Mutating an antibody Fv against a Rhizobium BON domain-containing protein

Target sequence: MSFEPESLSYDQLASVQAAVSAEPDLESSSISVSMIGRSLLLEGYVAGYGDREKATAIAALIAGPENVHDRMQDREEING

Starting Fv, with each chain numbered sequentially: VH: QVQLQESGPGLVKPSETLSLTCAVSGHSISGGYLWGWIRQPPGRGLEWIGSIFNSEFTRTNPSLKSRATISVDTSKNQFSLKLNSVTAADTAVYYCARTDIFHRYIDYWGQGTLVTVSS VL: DIQLTQSPSFLSASVGDRVTIICRASQGVYNYFAWYQQKPGKAPKLLIYAVSKLQSGVPSRFSGSGSGTEFTLTISSLQPEDFATYYCQQAYSSPGTFGQGTKVEIK

Here is the predicted structure of the unmutated complex.
Amino acid sequence: MSFEPESLSYDQLASVQAAVSAEPDLESSSISVSMIGRSLLLEGYVAGYGDREKATAIAALIAGPENVHDRMQDREEING
Amino acid sequence: QVQLQESGPGLVKPSETLSLTCAVSGHSISGGYLWGWIRQPPGRGLEWIGSIFNSEFTRTNPSLKSRATISVDTSKNQFSLKLNSVTAADTAVYYCARTDIFHRYIDYWGQGTLVTVSS
Amino acid sequence: DIQLTQSPSFLSASVGDRVTIICRASQGVYNYFAWYQQKPGKAPKLLIYAVSKLQSGVPSRFSGSGSGTEFTLTISSLQPEDFATYYCQQAYSSPGTFGQGTKVEIK
């Protein structure tokens, strides 16, 4: 009897990529989405907490909050 | 400013399909929110039916055993519910709703429309 | 499915009373948690989102708190217009679910 893992489908990954790319007010050109095991991995760069939160919220909406890993880095801070 | 208004038949015969449309004004349905349906049997609590994001990602309550379909017509700024094979247990007030994506709360509800399933 | 159980299911209180409604979830829901008020014949209305954040236009006598599996809605001084049924909601896990409701009547 095979044990099928509960994991994201490739269609869900594509949906997250499309939704992140299409979201107004989110700069996503430096964000990549991939699958690692049963989870989505967000990598790349964000300008600030607004973009990180928005990208993460979209991914969590489609894949579930427990299945999203945020490995994005902030762009270099500009100290005043 | 944002308003949601349900429309559709108030009486549906058993085994037929319940069809409702939600017209949205004051905001485009094309971005940023979940659009969905909730129902409330008379004198009872609230049950989430399903929602759709960006016309592409749909979820429905497994308790409805795939009887529910949600669709979007972006040119009319409307979204719709079809619930097939209805029984008396599907008699309820049906609400359309807008849900925030960040914390997933419903910030706008339609006024509700009663659908009675009866012979 | 995450089940939400409200306590009490029904209460009767006087104008000016402090009212507390508790909602318990069968598992943790983080801050994907909200409270709604529903008056007879009307749609529900959002009161509190993200556990403790007050929706615009909602009187400050309403407040929310909690974490993990237990959440509380408090009305600091009950007013005549507050008679209604109150529902909690989680949207952490699909399907999103609601508590069974708490009916508040004013004496």

All structures and outcomes here were predicted by computer, and none was tested experimentally.

1. Heavy L34F/F57K/F102L ranked lower than the starting design and could not be placed reliably on the target. Originally, heavy Leu34 lay against target Leu61, heavy Phe57 against target Ile62, and heavy Phe102 against target Glu53, Lys54 and Ala57. With all three contacts altered together, no single cause could be identified.

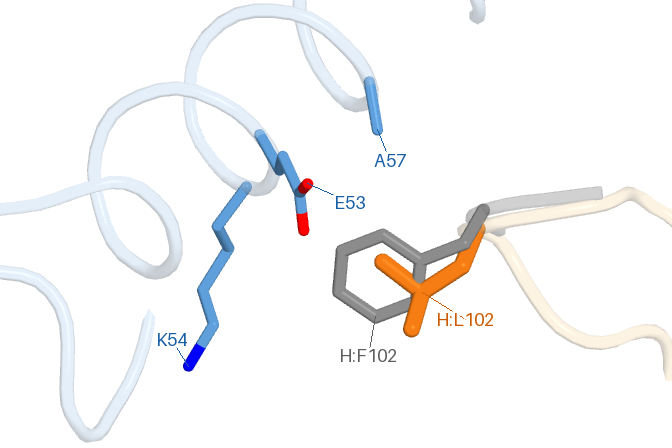
Heavy F102L overlaid on the earlier pose near target Glu53, Lys54 and Ala57, with the old side chain gray, the new orange and target residues blue. Only one of the repeated predictions is pictured each time, with dashes for its possible hydrogen bonds; the description keeps to bonds found in a majority of the models.

2. Heavy R59I, in CDR-H2, was predicted to bind far better. Arg59 had hydrogen-bonded to the backbone of target Ile62. Isoleucine instead met target Leu61, as heavy Phe57 now did too, while heavy Glu56 reached target Ala19. Covering this nonpolar helical surface was apparently worth more than the hydrogen bond. This variant became the working design.

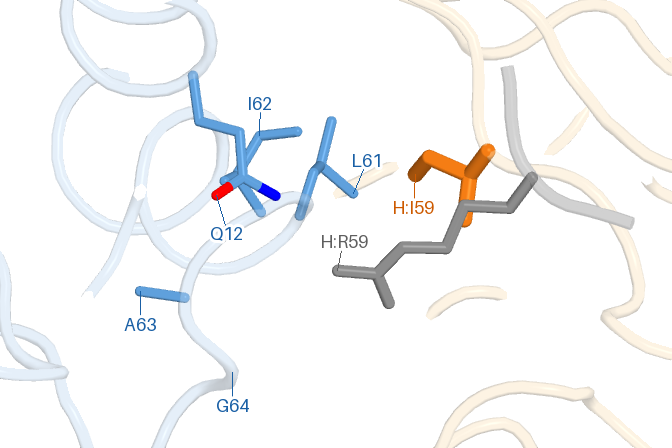
Heavy R59I beside target Leu61 and Ile62.

3. With heavy G32S/F102Y/R104L, predicted affinity fell sharply, and the binding mode became uncertain. Heavy Gly32 had only grazed target Glu23. In CDR-H3, the Phe102 contact acquired a hydroxyl to accommodate, and leucine could not replace the side-chain hydrogen bond from Arg104 to the backbone of target Ala60. Any of these changes might have contributed.

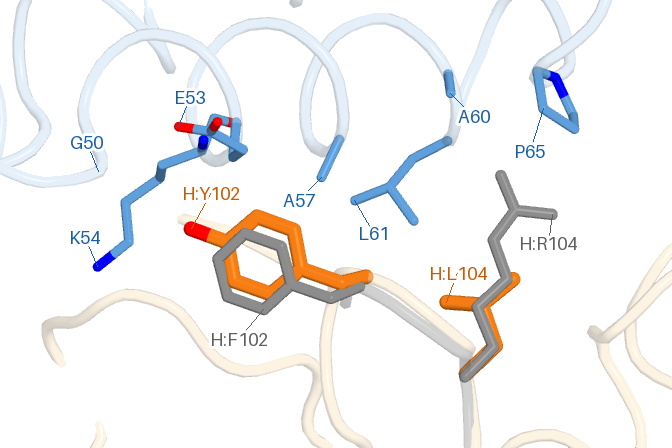
Heavy F102Y/R104L overlaid on the earlier pose near target Glu53, Lys54, Ala57 and Ala60.

4. Heavy S30D/G32D/I101K ranked much lower, with no dependable placement. Heavy Ser30 and Gly32 had skimmed target Pro24 and Glu23, and heavy Ile101 had covered target Ala57 and Leu61. Aspartates near a glutamate could have been repelled, and lysine on a nonpolar patch would be costly to bury.

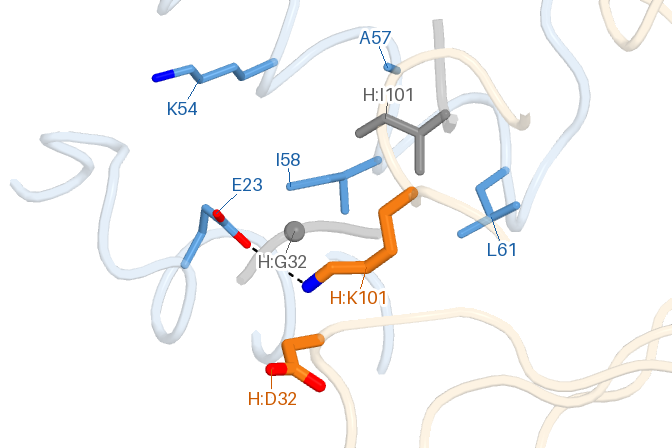
Heavy I101K/G32D near target Glu23, Ala57 and Leu61.

5. Heavy F53E/F102L with light Y32V was expected to reduce affinity greatly, and its position on the target was unresolved. Three aromatic rings disappeared: heavy Phe53 from target Ala19, Ile58 and Leu61, heavy Phe102 from its patch around target Ala57, and light Tyr32 from target Pro65. Glutamate seemed ill suited to the first, hydrophobic site, although its effect was not isolated.

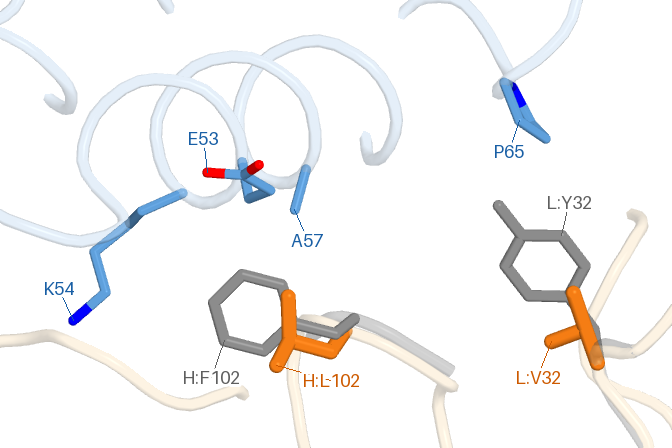
Heavy F102L and light Y32V overlaid on the earlier pose near target Glu53, Lys54, Ala57 and Pro65.

6. Heavy F53Y ranked higher. The ring kept its contacts with target Ala19, Ile58 and Leu61, while the new hydroxyl hydrogen-bonded to target Glu23. Tyrosine thus seemed to suit a site where a nonpolar surface bordered an acidic residue. The mutation joined heavy R59I in the working design.

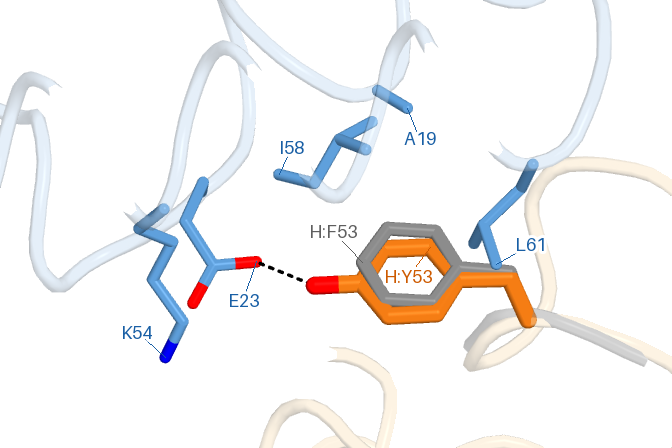
Heavy F53Y among target Ala19, Glu23, Ile58 and Leu61.

7. Heavy N54Q/R104L with light F33L was predicted to bind much worse and gave no trustworthy complex. Heavy Asn54 had only brushed target Glu23, and light Phe33 had made no consistent contact. Heavy Arg104, which bonded to the target Ala60 backbone and rested against target Pro65, had the most to lose, making it a plausible but unproven cause.

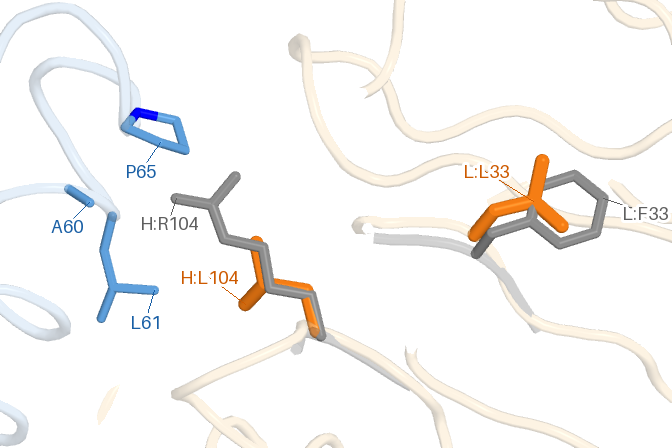
Heavy R104L and light F33L with target Ala60, Leu61 and Pro65.

8. Light Y32R, in CDR-L1, lowered predicted affinity steeply and left the docking uncertain. Tyr32 had rested against target Pro65. Aromatic rings stack well on proline, and a flexible, charged arginine was probably a poor substitute.

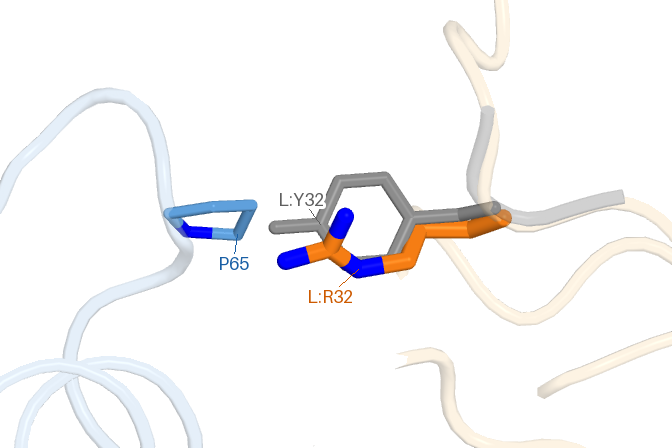
Light Y32R beside target Pro65.

9. Light Y92P, in CDR-L3, ranked far lower. Tyr92 had contacted target Pro65 and hydrogen-bonded to target Glu66, whereas proline only grazed target Ala60, Gly64 and Pro65. Heavy Tyr53 lost target Ala19, and heavy Arg104 lost target Pro65. A new bond from heavy Asn54 to target Glu23 and a contact from light Tyr30 to target Pro65 apparently could not compensate.

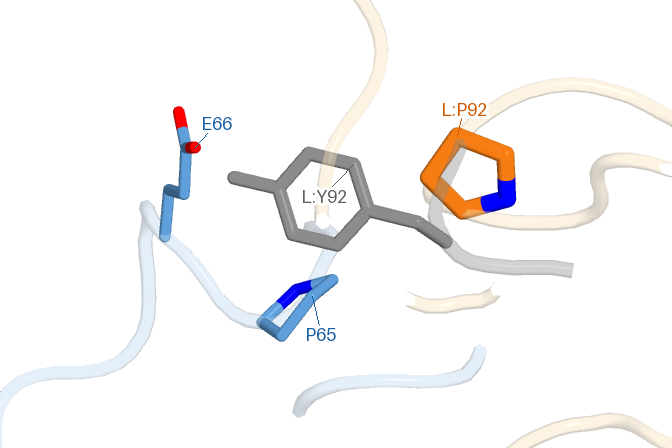
Light Y92P near target Pro65 and Glu66.

10. Heavy L34K/F57Y/I101L was expected to weaken binding greatly and could not be docked convincingly. All three positions had touched target Leu61, with heavy Phe57 also spanning target Ser15, Ala19 and Ile62, and heavy Ile101 reaching target Ala57. Lysine beside this hydrophobic cluster was a likely liability, though the subtler mutations might also have mattered.

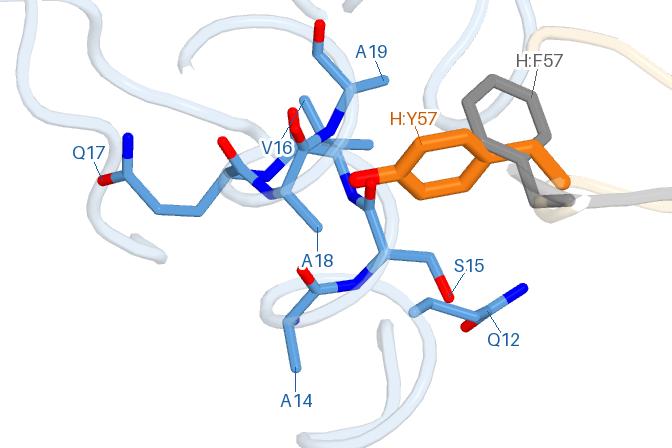
Heavy F57Y overlaid on the earlier pose near target Ser15, Val16, Ala18 and Ala19.

11. Heavy F57L left predicted affinity about unchanged, so the working design kept Phe57. Leucine retained target Ser15, Leu61 and Ile62 and exchanged target Ala19 for Val16. Heavy Asn54 gained a hydrogen bond to target Glu23, while heavy Tyr53 lost target Ala19. The site appeared to accept hydrophobic bulk without requiring a ring.

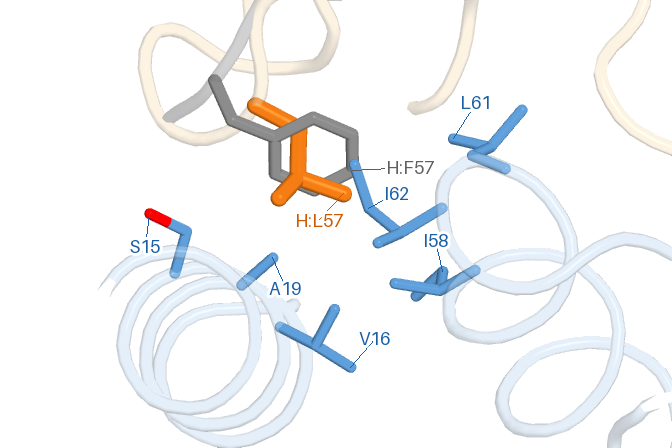
Heavy F57L among target Ser15, Val16, Ala19, Leu61 and Ile62.

12. Heavy L34R/E56Y/I101Y ranked much lower, with no reliable binding mode. Arginine brought charge to the contact between heavy Leu34 and target Leu61. Tyrosines replaced heavy Glu56, beside target Ala19, and heavy Ile101, over target Ala57 and Leu61. Crowding and buried charge were both possible explanations.

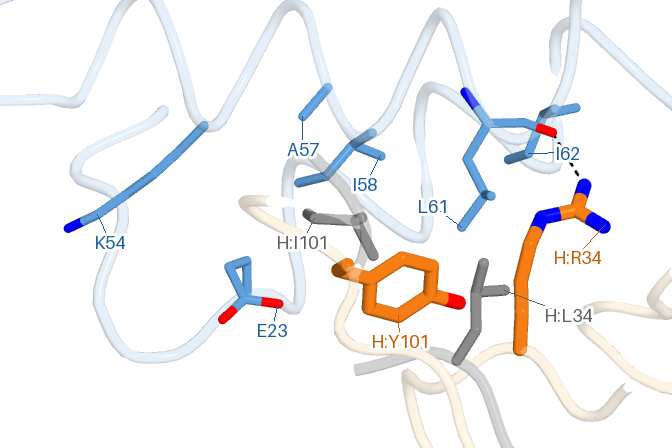
Heavy I101Y/L34R near target Ala57, Ile58 and Leu61.

13. Heavy Y53L was predicted to bind worse. Leucine made only marginal contact with target Ala19, Ile58 and Leu61 and could not hydrogen-bond to target Glu23. Heavy Glu56 also lost target Ala19, and heavy Arg104 lost target Pro65. Hydrophobicity alone seemed insufficient here without the ring's reach and its hydroxyl.

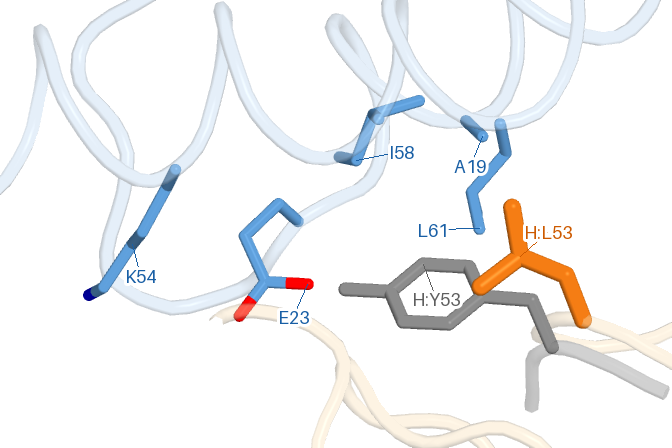
Heavy Y53L among target Ala19, Glu23, Ile58 and Leu61.

14. For light Y32K, predicted affinity dropped a long way. Unlike tyrosine, lysine held no steady contact with the target, and heavy Arg104 also came away from target Pro65. Together with light Y32R, this suggested that the proline favored a ring over a long cationic chain.

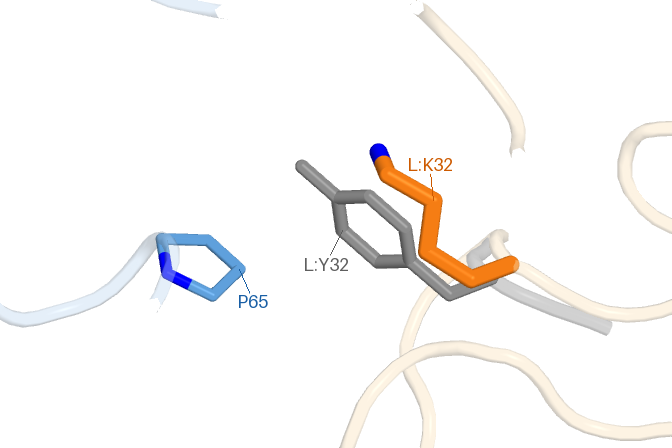
Light Y32K with target Pro65.

15. Heavy F102L, on its own, ranked lower. Phenylalanine had spanned target Glu53, Lys54 and Ala57, but leucine reached only Glu53. Even charged residues offer nonpolar stems, and the broad ring probably covered these better.

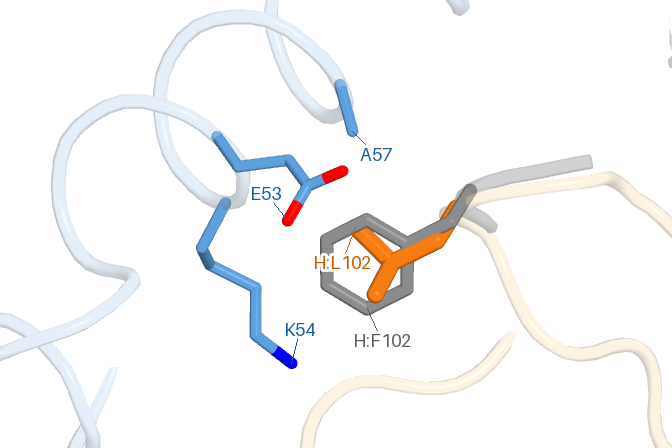
Heavy F102L beside target Glu53, Lys54 and Ala57.

16. Heavy E56G/R104L/Y105S was expected to reduce affinity substantially, and no placement was convincing. Glycine removed the side chain beside target Ala19, while heavy Tyr105 had lacked any steady contact. Heavy Arg104, with its bond to the target Ala60 backbone, was again replaced. Every variant containing heavy R104L had ranked far lower, but always alongside other mutations.

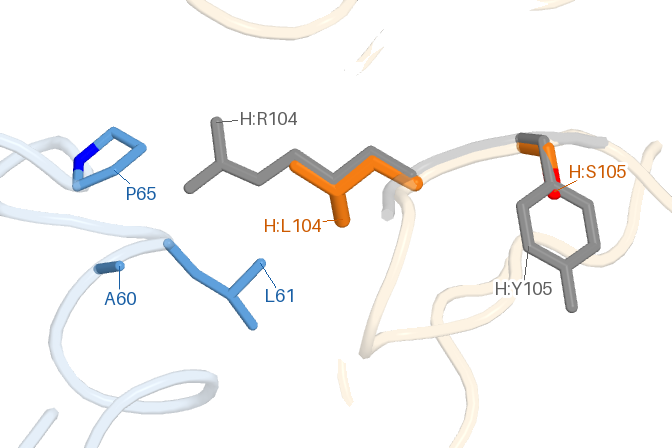
Heavy R104L/Y105S overlaid on the earlier pose near target Ala60, Leu61 and Pro65.

17. Heavy L34A, in CDR-H1, was predicted to bind far worse. Alanine scarcely reached target Leu61, and the Fv shifted. Heavy Tyr53 and Glu56 lost target Ala19, and heavy Phe57 lost target Leu61, despite new contacts from heavy Phe57 to target Ala18 and light Tyr92 to target Glu66. Leu34 therefore seemed to help seat the surrounding interface.

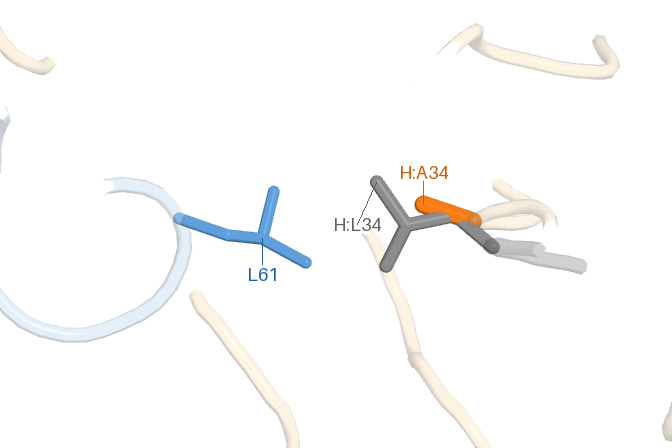
Heavy L34A beside target Leu61.

18. Heavy N54Q/F57I/Y105G was expected to enhance affinity. The longer Gln54 hydrogen-bonded to target Glu23, which Asn54 had only brushed. Heavy Ile57 kept the phenylalanine's contacts and added target Val16. Heavy Glu56 gained a backbone hydrogen bond to target Ser15 and a contact with target Ala18, while heavy position 105 still made no steady contact. The individual contributions could not be separated, and all three mutations entered the working design.

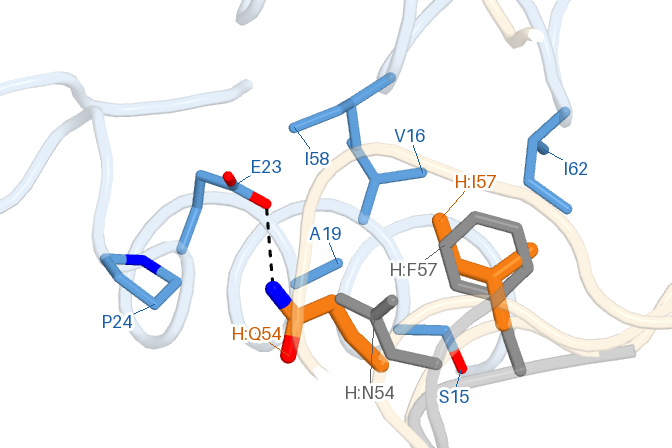
Heavy F57I/N54Q near target Ser15, Val16, Ala19, Glu23 and Ile62.

The best design overall carried heavy F53Y/N54Q/F57I/R59I/Y105G and an unchanged light chain. It ranked far higher than the start, with a moderately confident predicted interface.

Final Fv: VH: QVQLQESGPGLVKPSETLSLTCAVSGHSISGGYLWGWIRQPPGRGLEWIGSIYQSEITITNPSLKSRATISVDTSKNQFSLKLNSVTAADTAVYYCARTDIFHRGIDYWGQGTLVTVSS VL: DIQLTQSPSFLSASVGDRVTIICRASQGVYNYFAWYQQKPGKAPKLLIYAVSKLQSGVPSRFSGSGSGTEFTLTISSLQPEDFATYYCQQAYSSPGTFGQGTKVEIK

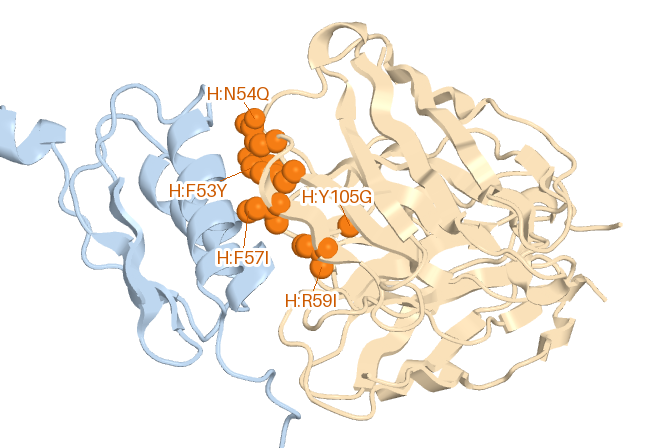
The final complex, with the target pale blue, the binder pale orange and side chains differing from the start as orange spheres.

The predictions favored a hydrophobic center around target Leu61, supplied by heavy Leu34, Tyr53, Ile57, Ile59 and Ile101. Heavy position 57 tolerated aliphatic or aromatic bulk, whereas heavy 53 and 102 preferred rings to leucine. At the edges, the favored design offered hydrogen bonds to target Glu23 from heavy Tyr53 and Gln54, to target Ser15 from the heavy Glu56 backbone, to the target Ala60 backbone from heavy Arg104, and to target Glu66 from light Tyr30 and Tyr92. Target Pro65 was best served by keeping light Tyr32 and Tyr92.

Single mutations argued against shrinking heavy Leu34, restoring arginine at heavy 59, or placing a cation at light 32 or proline at light 92. Combined mutations suggested, less firmly, avoiding other charges around target Leu61 and keeping heavy Arg104.